# Shaping an antibody interface against a sulfur relay protein

The target, a TusE/DsrC/DsvC family sulfur relay protein: MATNVDFQGKTFVVDEDGFLEDFNTYTAEWVDYCKKEEGIETLSDEHWQVINVLQDYYKKNGIAPMVRVLSKLTGFKLKHIYELFPSGPGKGACKMAGLPKPTGCV

The starting binder, an antibody Fv with heavy and light variable domains: VH: EVQLVESGGGLVQPGGSLRLSCAASGFTFRFYYMNWVRQAPGKGLEWVANIESYLGSIYYVDSVRGRFTISRDNAKNSLYLQMNSLRAEDTAVYYCARDSPGVYVGVYSFFLYWGQGTLVTVSS VL: DIQMTQSPSTLSASVGDRVTITCRASQSINDKLAWYQQKPRKAPKLLIYKASNLLSGVPSRFSGSGSGTEFTLTISSLQPDDFATYYCQQENPTLSTFGGGTKVEIK

In silico complex, binder last:
């Protein structure tokens, strides 16, 4: 079910829901693609806090954190995470962070 | 304005202890990995320790492992270096440095913001 | 450990000269290299990161190049403000290593 996304001369292999198949293919161009999809012109320090927490947690645990854990680690309430990522913590933040489709976001 | 201000340096005898502090302002401290870098008088730069922003993972140069402890207090916007069993070769200016931002976190470590340093002298 | 070897250790030059400083890594570090300028009794100042990315506000006479194991910092026309010591640094997040430095002096 993997497909390709082409953006700015780069090709990304994504699953049927648009998540990167392999986190090791995460690049700055992936972020540029995802922020256009979210309608975000410029990522703030708060956006990067969410992304970096997601990536650090995934690298250490092999899965994305649950929303309550993400909220505690970032210091952001869920409402604020939706303000930062209109598609929410899963389809917005986890996808932009280059994480594969998390089983816990279902 | 991003500012990092080190304090706690001074003269200490070999085998002694000293605690350095770095007060951060002008940015959201808990978002950033933080580093200590030192420079012996007339010598080059040496990275000493790193502490990550949220899980608190900690890394040291081999020469200080077991003697130095890096820590942070995110509520106080402060970074610390506890230095025990000090040796003459630990004599240096100690700098606090903010690690790279954004997409570079965990991939490229470079230091845009530094404090002005605090001098530690280990001498009889 | 990855060792960073800088050359030369000292360089004498005149205003207007083209200056080239070399940094070699003992193993490939891809493009993970930063360059710093340091003046006496001051903290280092970042000039270049990711081998060739010039930091905003750094004069365009500075440029960086290289990848893998060999990197250069070039000053196309040396200015009086450029007399300083320069350090390379490998950007590995868990083990940062600096080169030994290159002091650029007035000829």
């Amino acid at each position: 079910m993997a497909t390709n996304v082409d953006f700015q001369g780069k090709t990304f292999v994504v699953d049927e829901d648009g998540f990167l198949e392999d986190f090791n293919t995460y690049t700055a161009e992936w972020v540029d693609y995802c922020k256009k999809e979210e309608g975000i012109e410029t990522l703030s320090d708060e956006h990067w806090q969410v992304i970096n927490v997601l990536q650090d947690y995934y690298k250490k645990n092999g899965i994305a954190p649950m929303v309550r854990v993400l909220s505690k680690l970032t210091g952001f309430k869920l409402k604020h995470i939706y303000e930062l990522f209109p598609s929410g913590p899963g389809k917005g933040a986890c996808k932009m962070a280059g994480l594969p489709k998390p089983t816990g976001c279902v | 304005e991003v500012q990092l201000v080190e304090s706690g340096g001074g003269l200490v005898q070999p085998g002694g202890s000293l605690r350095l502090s770095c007060a951060a302002s002008g940015f959201t401290f808990r978002f950033y990995y933080m580093n200590w870098v030192r420079q012996a008088p007339g010598k080059g730069l040496e990275w000493v320790a790193n502490i990550e922003s949220y899980l608190g993972s900690i890394y040291y140069v081999d020469s200080v492992r077991g003697r130095f402890t890096i820590s942070r207090d995110n509520a106080k916007n402060s970074l610390y270096l506890q230095m025990n069993s000090l040796r003459a070769e630990d004599t240096a200016v100690y700098y606090c440095a903010r690690d790279s931002p954004g997409v570079y976190v965990g991939v490229y470590s470079f230091f845009l913001y530094w404090g002005q340093g605090t001098l530690v002298t280990v001498s009889s | 450990d990855i060792q960073m070897t800088q050359s030369p250790s000292t360089l004498s030059a005149s205003v207007g000269d083209r200056v080239t400083i070399t940094c070699r890594a003992s193993q490939s570090i891809n493009d993970k290299l930063a360059w710093y300028q340091q003046k006496p009794r001051k903290a280092p100042k970042l000039l270049i990161y990711k081998a060739s990315n010039l930091l905003s506000g750094v004069p365009s006479r500075f440029s960086g190049s290289g990848s893998g194991t060999e990197f250069t910092l070039t000053i196309s026309s040396l200015q009086p403000d450029d007399f300083a010591t320069y350090y390379c640094q490998q950007e590995n997040p868990t083990l940062s290593t600096f080169g030994g430095g290159t002091k650029v002096e007035i000829k």

The site is mostly helical. Heavy CDR-H1 lies near target Asp45 and Gln49, CDR-H2 faces target Val53, Asp56 and Lys60, and CDR-H3 reaches target Tyr26, Ala28, Trp48 and Asn52. Numbering is sequential along each chain and follows no antibody scheme.

All structures here are predicted, and the binding outcomes are computed from them rather than measured. Each candidate is made from, and compared with, the current lead, meaning the best design so far.

## 1. Heavy Ser57Ile

Heavy Ser57Ile is predicted to weaken binding sharply. This CDR-H2 serine forms a hydrogen bond with target Lys60, which isoleucine's hydrocarbon side chain cannot supply. The candidate has no reliable bound structure, so blaming the lost hydroxyl or the added bulk is an inference.

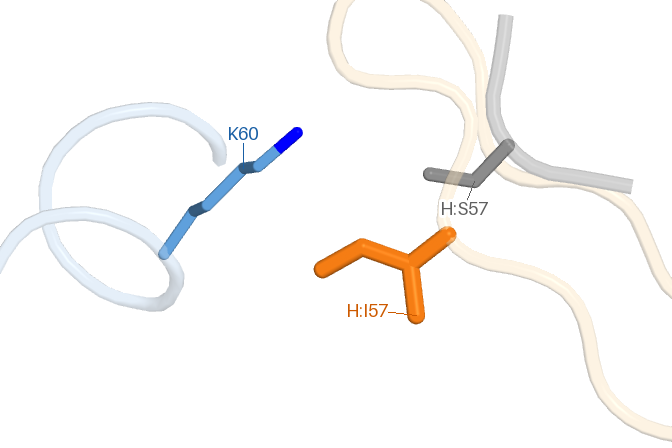
Heavy Ser57Ile beside target Lys60, with the old side chain in gray, the new one in orange and the target in blue. These views use one predicted model apiece and draw its polar contacts as dashes; the text counts only contacts that most of the models share.

## 2. Heavy Ser57Asn

Heavy Ser57Asn is expected to hurt, though less than isoleucine. Asparagine could in principle keep the hydrogen bond to target Lys60, but the complex is too uncertain to show whether it does. Polarity alone seems insufficient, and serine's small size may also matter.

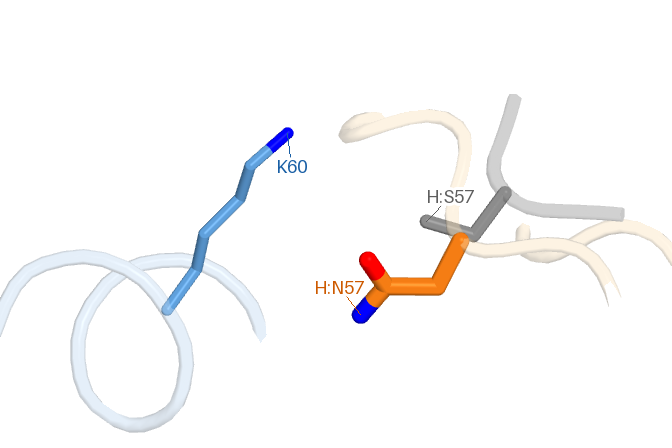
Heavy Ser57Asn beside target Lys60.

## 3. Heavy Ser57Leu/Gly106Phe

Much weaker binding is predicted for heavy Ser57Leu/Gly106Phe. Leucine removes the hydroxyl that bonds to target Lys60, while phenylalanine adds a large ring to CDR-H3 where glycine only grazes target Lys59. Either could disturb the fit, and there is no dependable model of the new contacts. The starting design remains the current lead.

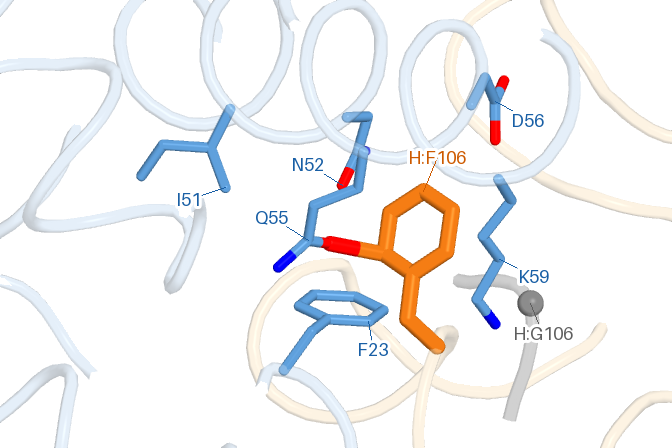
Heavy Gly106Phe among target Phe23, Asn52, Gln55, Asp56 and Lys59.

## 4. Heavy Val103Pro

Heavy Val103Pro is predicted to strengthen binding and becomes the current lead. Valine in this CDR-H3 position rests against target Tyr26, Ala28 and Trp48, whereas proline keeps only Trp48.

The gains lie elsewhere. The backbone of heavy Gly102 now forms a hydrogen bond with target Asn52, heavy Tyr54 also meets that asparagine, and heavy Leu55 reaches target Tyr57. Heavy Tyr33 loses its hydrogen bond to target Asp56. Because proline restricts the backbone, it may favor a loop shape that seats the surrounding residues better.

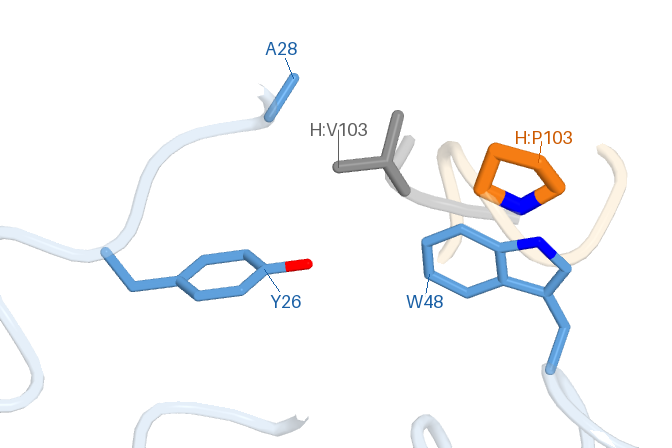
Heavy Val103Pro with target Tyr26, Ala28 and Trp48.

## 5. Heavy Glu52Asp

Shortening a CDR-H2 side chain with heavy Glu52Asp is expected to hurt. Both acids form a salt bridge with target Lys60, and both sit near the like charge of target Asp56. The contacts do not explain the difference, although glutamate's extra reach might balance attraction and repulsion better.

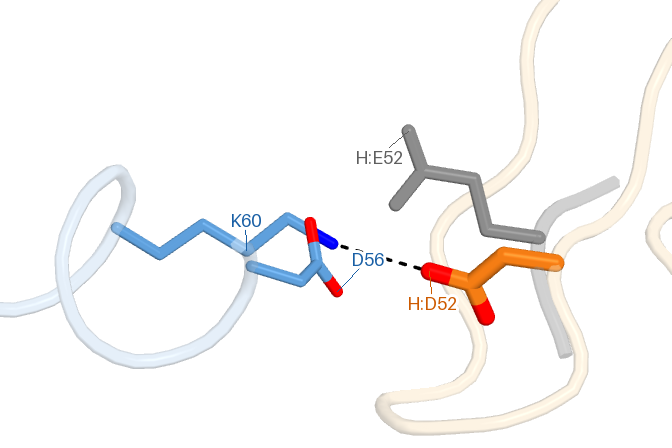
Heavy Glu52Asp with target Asp56 and Lys60.

## 6. Heavy Leu55Arg

Heavy Leu55Arg is predicted to weaken binding. Leucine nestles among target Asp56, Tyr57, Lys60 and Leu73, while arginine finds no stable partner. Heavy Tyr54 also loses target Asn52, and heavy Ser57 loses its hydrogen bond to target Lys60. A long, positive side chain probably suits this partly hydrophobic patch poorly, especially beside a lysine.

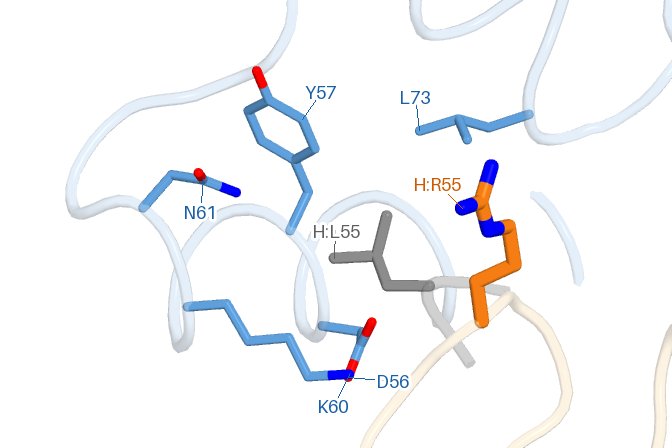
Heavy Leu55Arg among target Asp56, Tyr57, Lys60, Asn61 and Leu73.

## 7. Heavy Tyr33Asn/Val105Ile

Together, heavy Tyr33Asn/Val105Ile are expected to hurt badly. In the current lead, the CDR-H1 tyrosine just brushes target Asp56, and the CDR-H3 valine lies against target Asn52. One mutation removes an aromatic ring and the other adds bulk. The candidate cannot be placed on the target with confidence, so the cause stays unresolved.

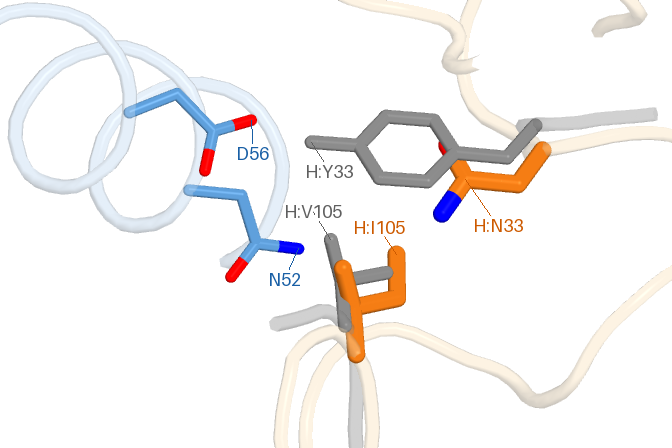
Heavy Tyr33Asn/Val105Ile with target Asn52 and Asp56.

## 8. Heavy Thr28Arg/Gly106Ala

Heavy Thr28Arg/Gly106Ala is expected to help, and both mutations join heavy Val103Pro in the current lead. The CDR-H1 threonine has no lasting target contact, but arginine lies along target Asp45 and forms a salt bridge with it. In CDR-H3, alanine keeps the backbone hydrogen bond that glycine by now makes to target Lys59, and adds contact with target Gln55.

Nearby, heavy Arg30 moves its hydrogen bond from the backbone of target Thr74 to target Gln49. Heavy Tyr33 settles against target Asp56 and bonds to it again. Heavy Leu55 loses target Leu73, and heavy Val105 loses target Asn52. A complementary charge and a well-placed methyl group are both plausible benefits, but neither is tested alone.

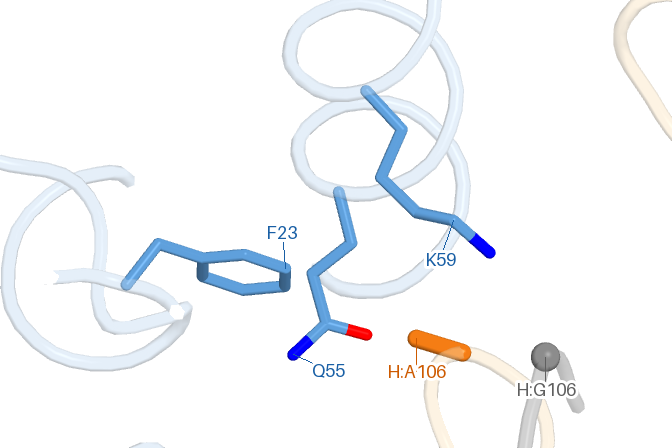
Heavy Gly106Ala with target Phe23, Gln55 and Lys59.

## 9. Heavy Tyr54Leu

Heavy Tyr54Leu is predicted to weaken binding greatly. Leucine touches the same target residues as the CDR-H2 tyrosine: Gln49, Asn52 and Val53. Around it, however, heavy Arg30 loses its bond to target Gln49, heavy Tyr33 loses its packing against target Asp56, and heavy Leu55 trades target Val53 for Leu73. Light Lys50 also approaches the like charge of target Lys10. The broad ring may support a fit that leucine cannot reproduce, even with the same partners.

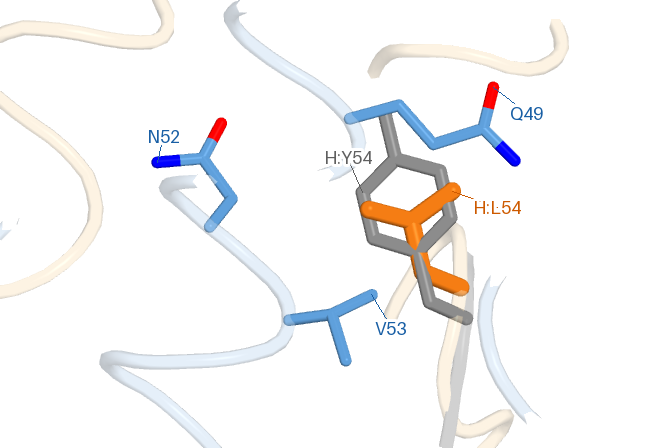
Heavy Tyr54Leu with target Gln49, Asn52 and Val53.

## 10. Heavy Tyr54Ile

Heavy Tyr54Ile also brings a large predicted loss of binding. Isoleucine keeps target Gln49 and Val53 but misses Asn52, and heavy Leu55 again shifts from target Val53 to Leu73. Hydrophobicity alone appears inadequate on this partly polar surface, which may prefer tyrosine's flat ring, its hydroxyl or both.

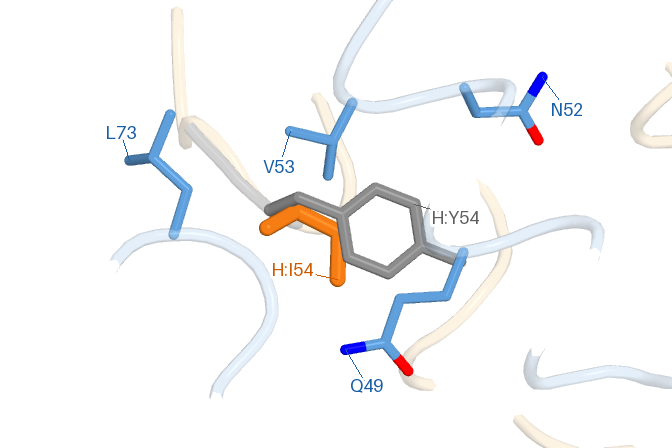
Heavy Tyr54Ile with target Gln49, Asn52, Val53 and Leu73.

## 11. Heavy Arg30Tyr

In CDR-H1, heavy Arg30Tyr is expected to hurt severely. Arginine forms a hydrogen bond with target Gln49, which tyrosine hardly reaches. That bond may be only part of the explanation, since the mutation also removes a positive charge from a loop facing target Asp45 and Glu46.

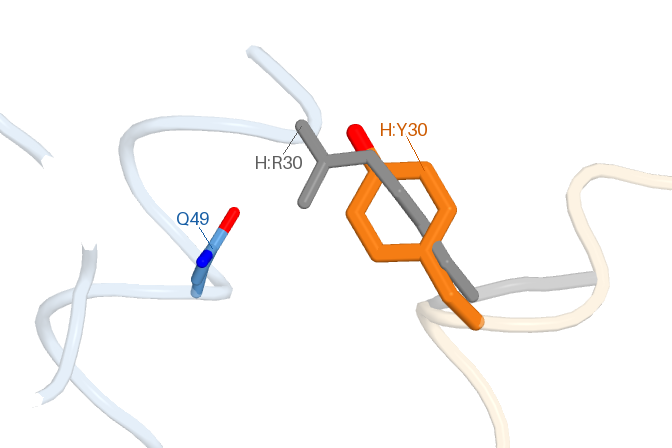
Heavy Arg30Tyr beside target Gln49.

## 12. Heavy Tyr104Lys/Val107Ile

Predicted binding falls steeply with heavy Tyr104Lys/Val107Ile. In the current lead's CDR-H3, the tyrosine covers target Ala28 and the valine fits against target Phe23 and Tyr26. Lysine could bring charge to a largely nonpolar surface, and isoleucine could crowd the aromatic rings. With no trustworthy structure for the candidate, both ideas remain conjecture.

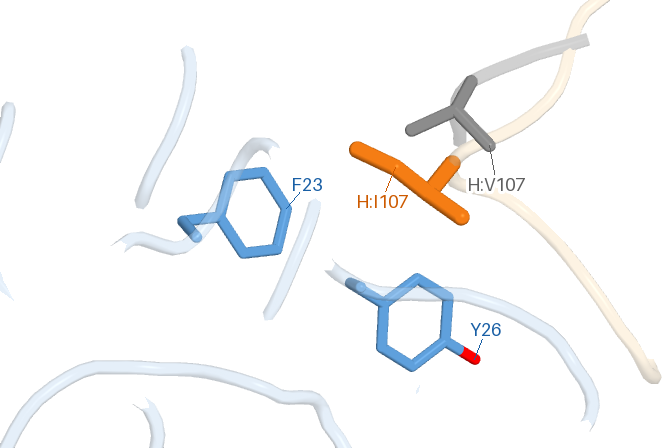
Heavy Val107Ile with target Phe23 and Tyr26.

## 13. Heavy Phe31Arg/Tyr54Ser

Heavy Phe31Arg/Tyr54Ser is predicted to weaken binding by a wide margin. The phenylalanine lies against target Asp45 and Gln49, and the tyrosine spans target Gln49, Asn52 and Val53. Without these rings, no convincing bound arrangement emerges. The result fits the other replacements of heavy Tyr54, but the arginine's share cannot be separated out.

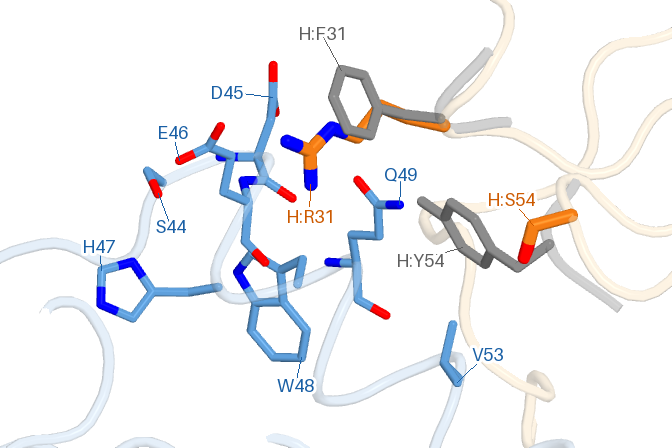
Heavy Phe31Arg/Tyr54Ser laid onto the current lead's pose, near target Asp45, Glu46, Trp48, Gln49 and Val53.

## 14. Heavy Leu55Phe

Heavy Leu55Phe is expected to hurt a great deal. Leucine contacts target Val53, Asp56, Tyr57 and Lys60. Phenylalanine keeps target Asp56 and Tyr57 and gains Leu73, but gives up Val53 and Lys60. Heavy Tyr33 also stops resting against target Asp56. Alongside the arginine result, this suggests that leucine's size and shape matter as well as its hydrophobicity.

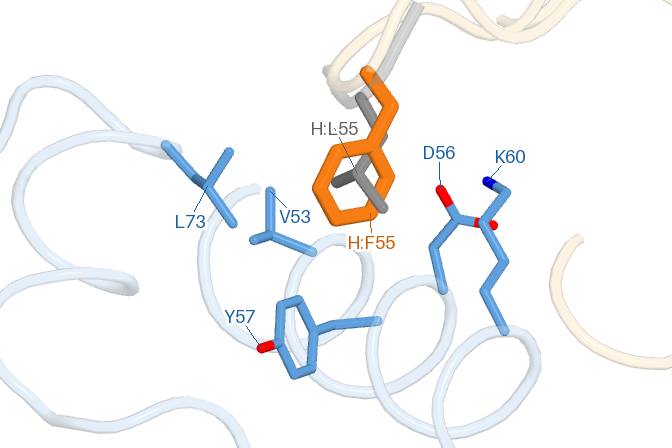
Heavy Leu55Phe among target Val53, Asp56, Tyr57, Lys60 and Leu73.

## 15. Heavy Phe31Leu/Glu52Gln

For heavy Phe31Leu/Glu52Gln, the prediction is weaker binding. Leucine retains target Asp45 but loses Gln49. Glutamine removes the like-charge pairing with target Asp56, which it only skims, but sacrifices the salt bridge to target Lys60. Heavy Leu55 also loses that lysine, and light Lys50 nears target Lys10. Any relief from repulsion seems outweighed, though either mutation could be responsible.

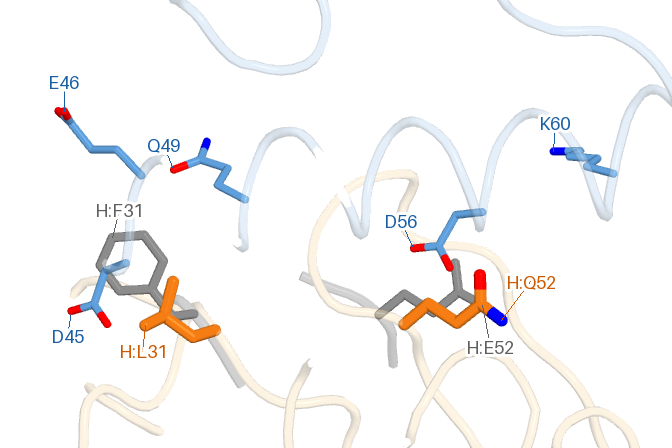
Heavy Phe31Leu/Glu52Gln with target Asp45, Glu46, Gln49, Asp56 and Lys60.

## 16. Heavy Ser53Ala

Heavy Ser53Ala is predicted to strengthen binding and is carried forward. Neither residue at this CDR-H2 position makes a persistent target contact. Elsewhere, heavy Arg30 loses its hydrogen bond to target Gln49, heavy Phe31 loses contact with the same glutamine, and heavy Leu55 leaves target Lys60. These losses do not explain the gain, which might arise indirectly through loop shape.

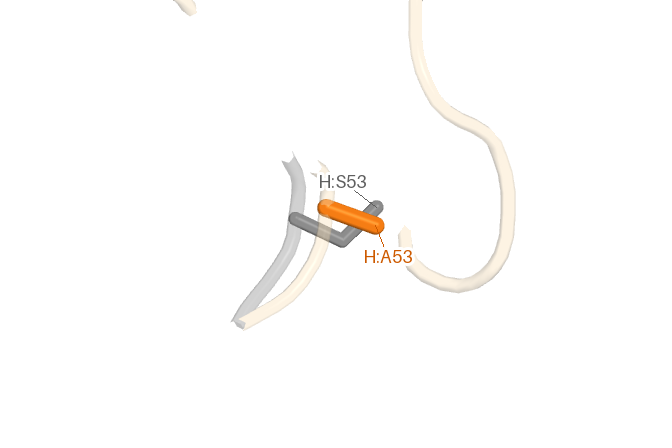
Heavy Ser53Ala, with no target residue close enough to be drawn.

## The final design

The best design carries heavy Thr28Arg/Ser53Ala/Val103Pro/Gly106Ala with an unchanged light chain. It is predicted to bind much more strongly than the start, and its interface is modelled with confidence.

Its sequence: VH: EVQLVESGGGLVQPGGSLRLSCAASGFRFRFYYMNWVRQAPGKGLEWVANIEAYLGSIYYVDSVRGRFTISRDNAKNSLYLQMNSLRAEDTAVYYCARDSPGPYVAVYSFFLYWGQGTLVTVSS VL: DIQMTQSPSTLSASVGDRVTITCRASQSINDKLAWYQQKPRKAPKLLIYKASNLLSGVPSRFSGSGSGTEFTLTISSLQPDDFATYYCQQENPTLSTFGGGTKVEIK

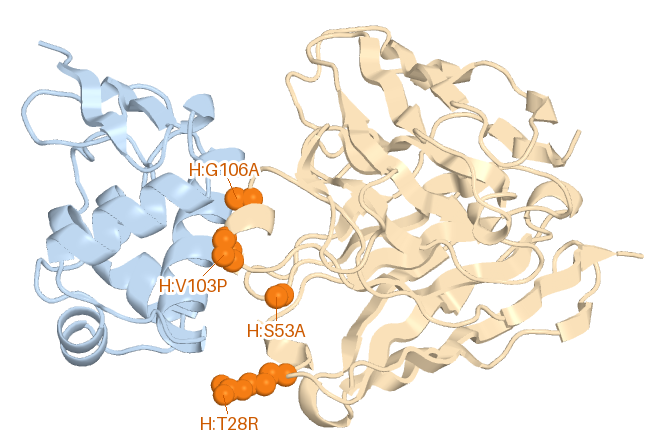
The whole final complex, with the target in pale blue, the binder in pale orange and the side chains that differ from the start as orange spheres.

## What this target wants from a binder

The predictions favor an interface carried by the heavy chain, with complementary charges at both ends of the site: heavy Arg28 against target Asp45, and heavy Glu52 against target Lys60. Aromatic side chains line this stretch, with heavy Phe31 at target Asp45, heavy Tyr33 bonded to target Asp56, and heavy Tyr54 across target Gln49, Asn52 and Val53. Single mutations give particularly clear support for heavy Tyr54 and for heavy Leu55, which fits among target Val53, Asp56, Tyr57 and Leu73.

In CDR-H3, the favored design combines backbone hydrogen bonds with close packing. Heavy Gly102, Pro103 and Ala106 bond through their backbones to target Asn52, Tyr26 and Lys59, respectively. The proline also meets target Trp48 and the alanine target Gln55, while heavy Tyr104 covers target Ala28 and heavy Val107 meets target Phe23 and Tyr26.

The predictions also favor heavy Arg30, Ala53 and Ser57, although none holds a steady target contact in the final model. They argue against aliphatic replacements for heavy Tyr54, arginine or phenylalanine in place of heavy Leu55, larger residues at heavy Ser57, tyrosine in place of heavy Arg30, and a shorter acid at heavy Glu52.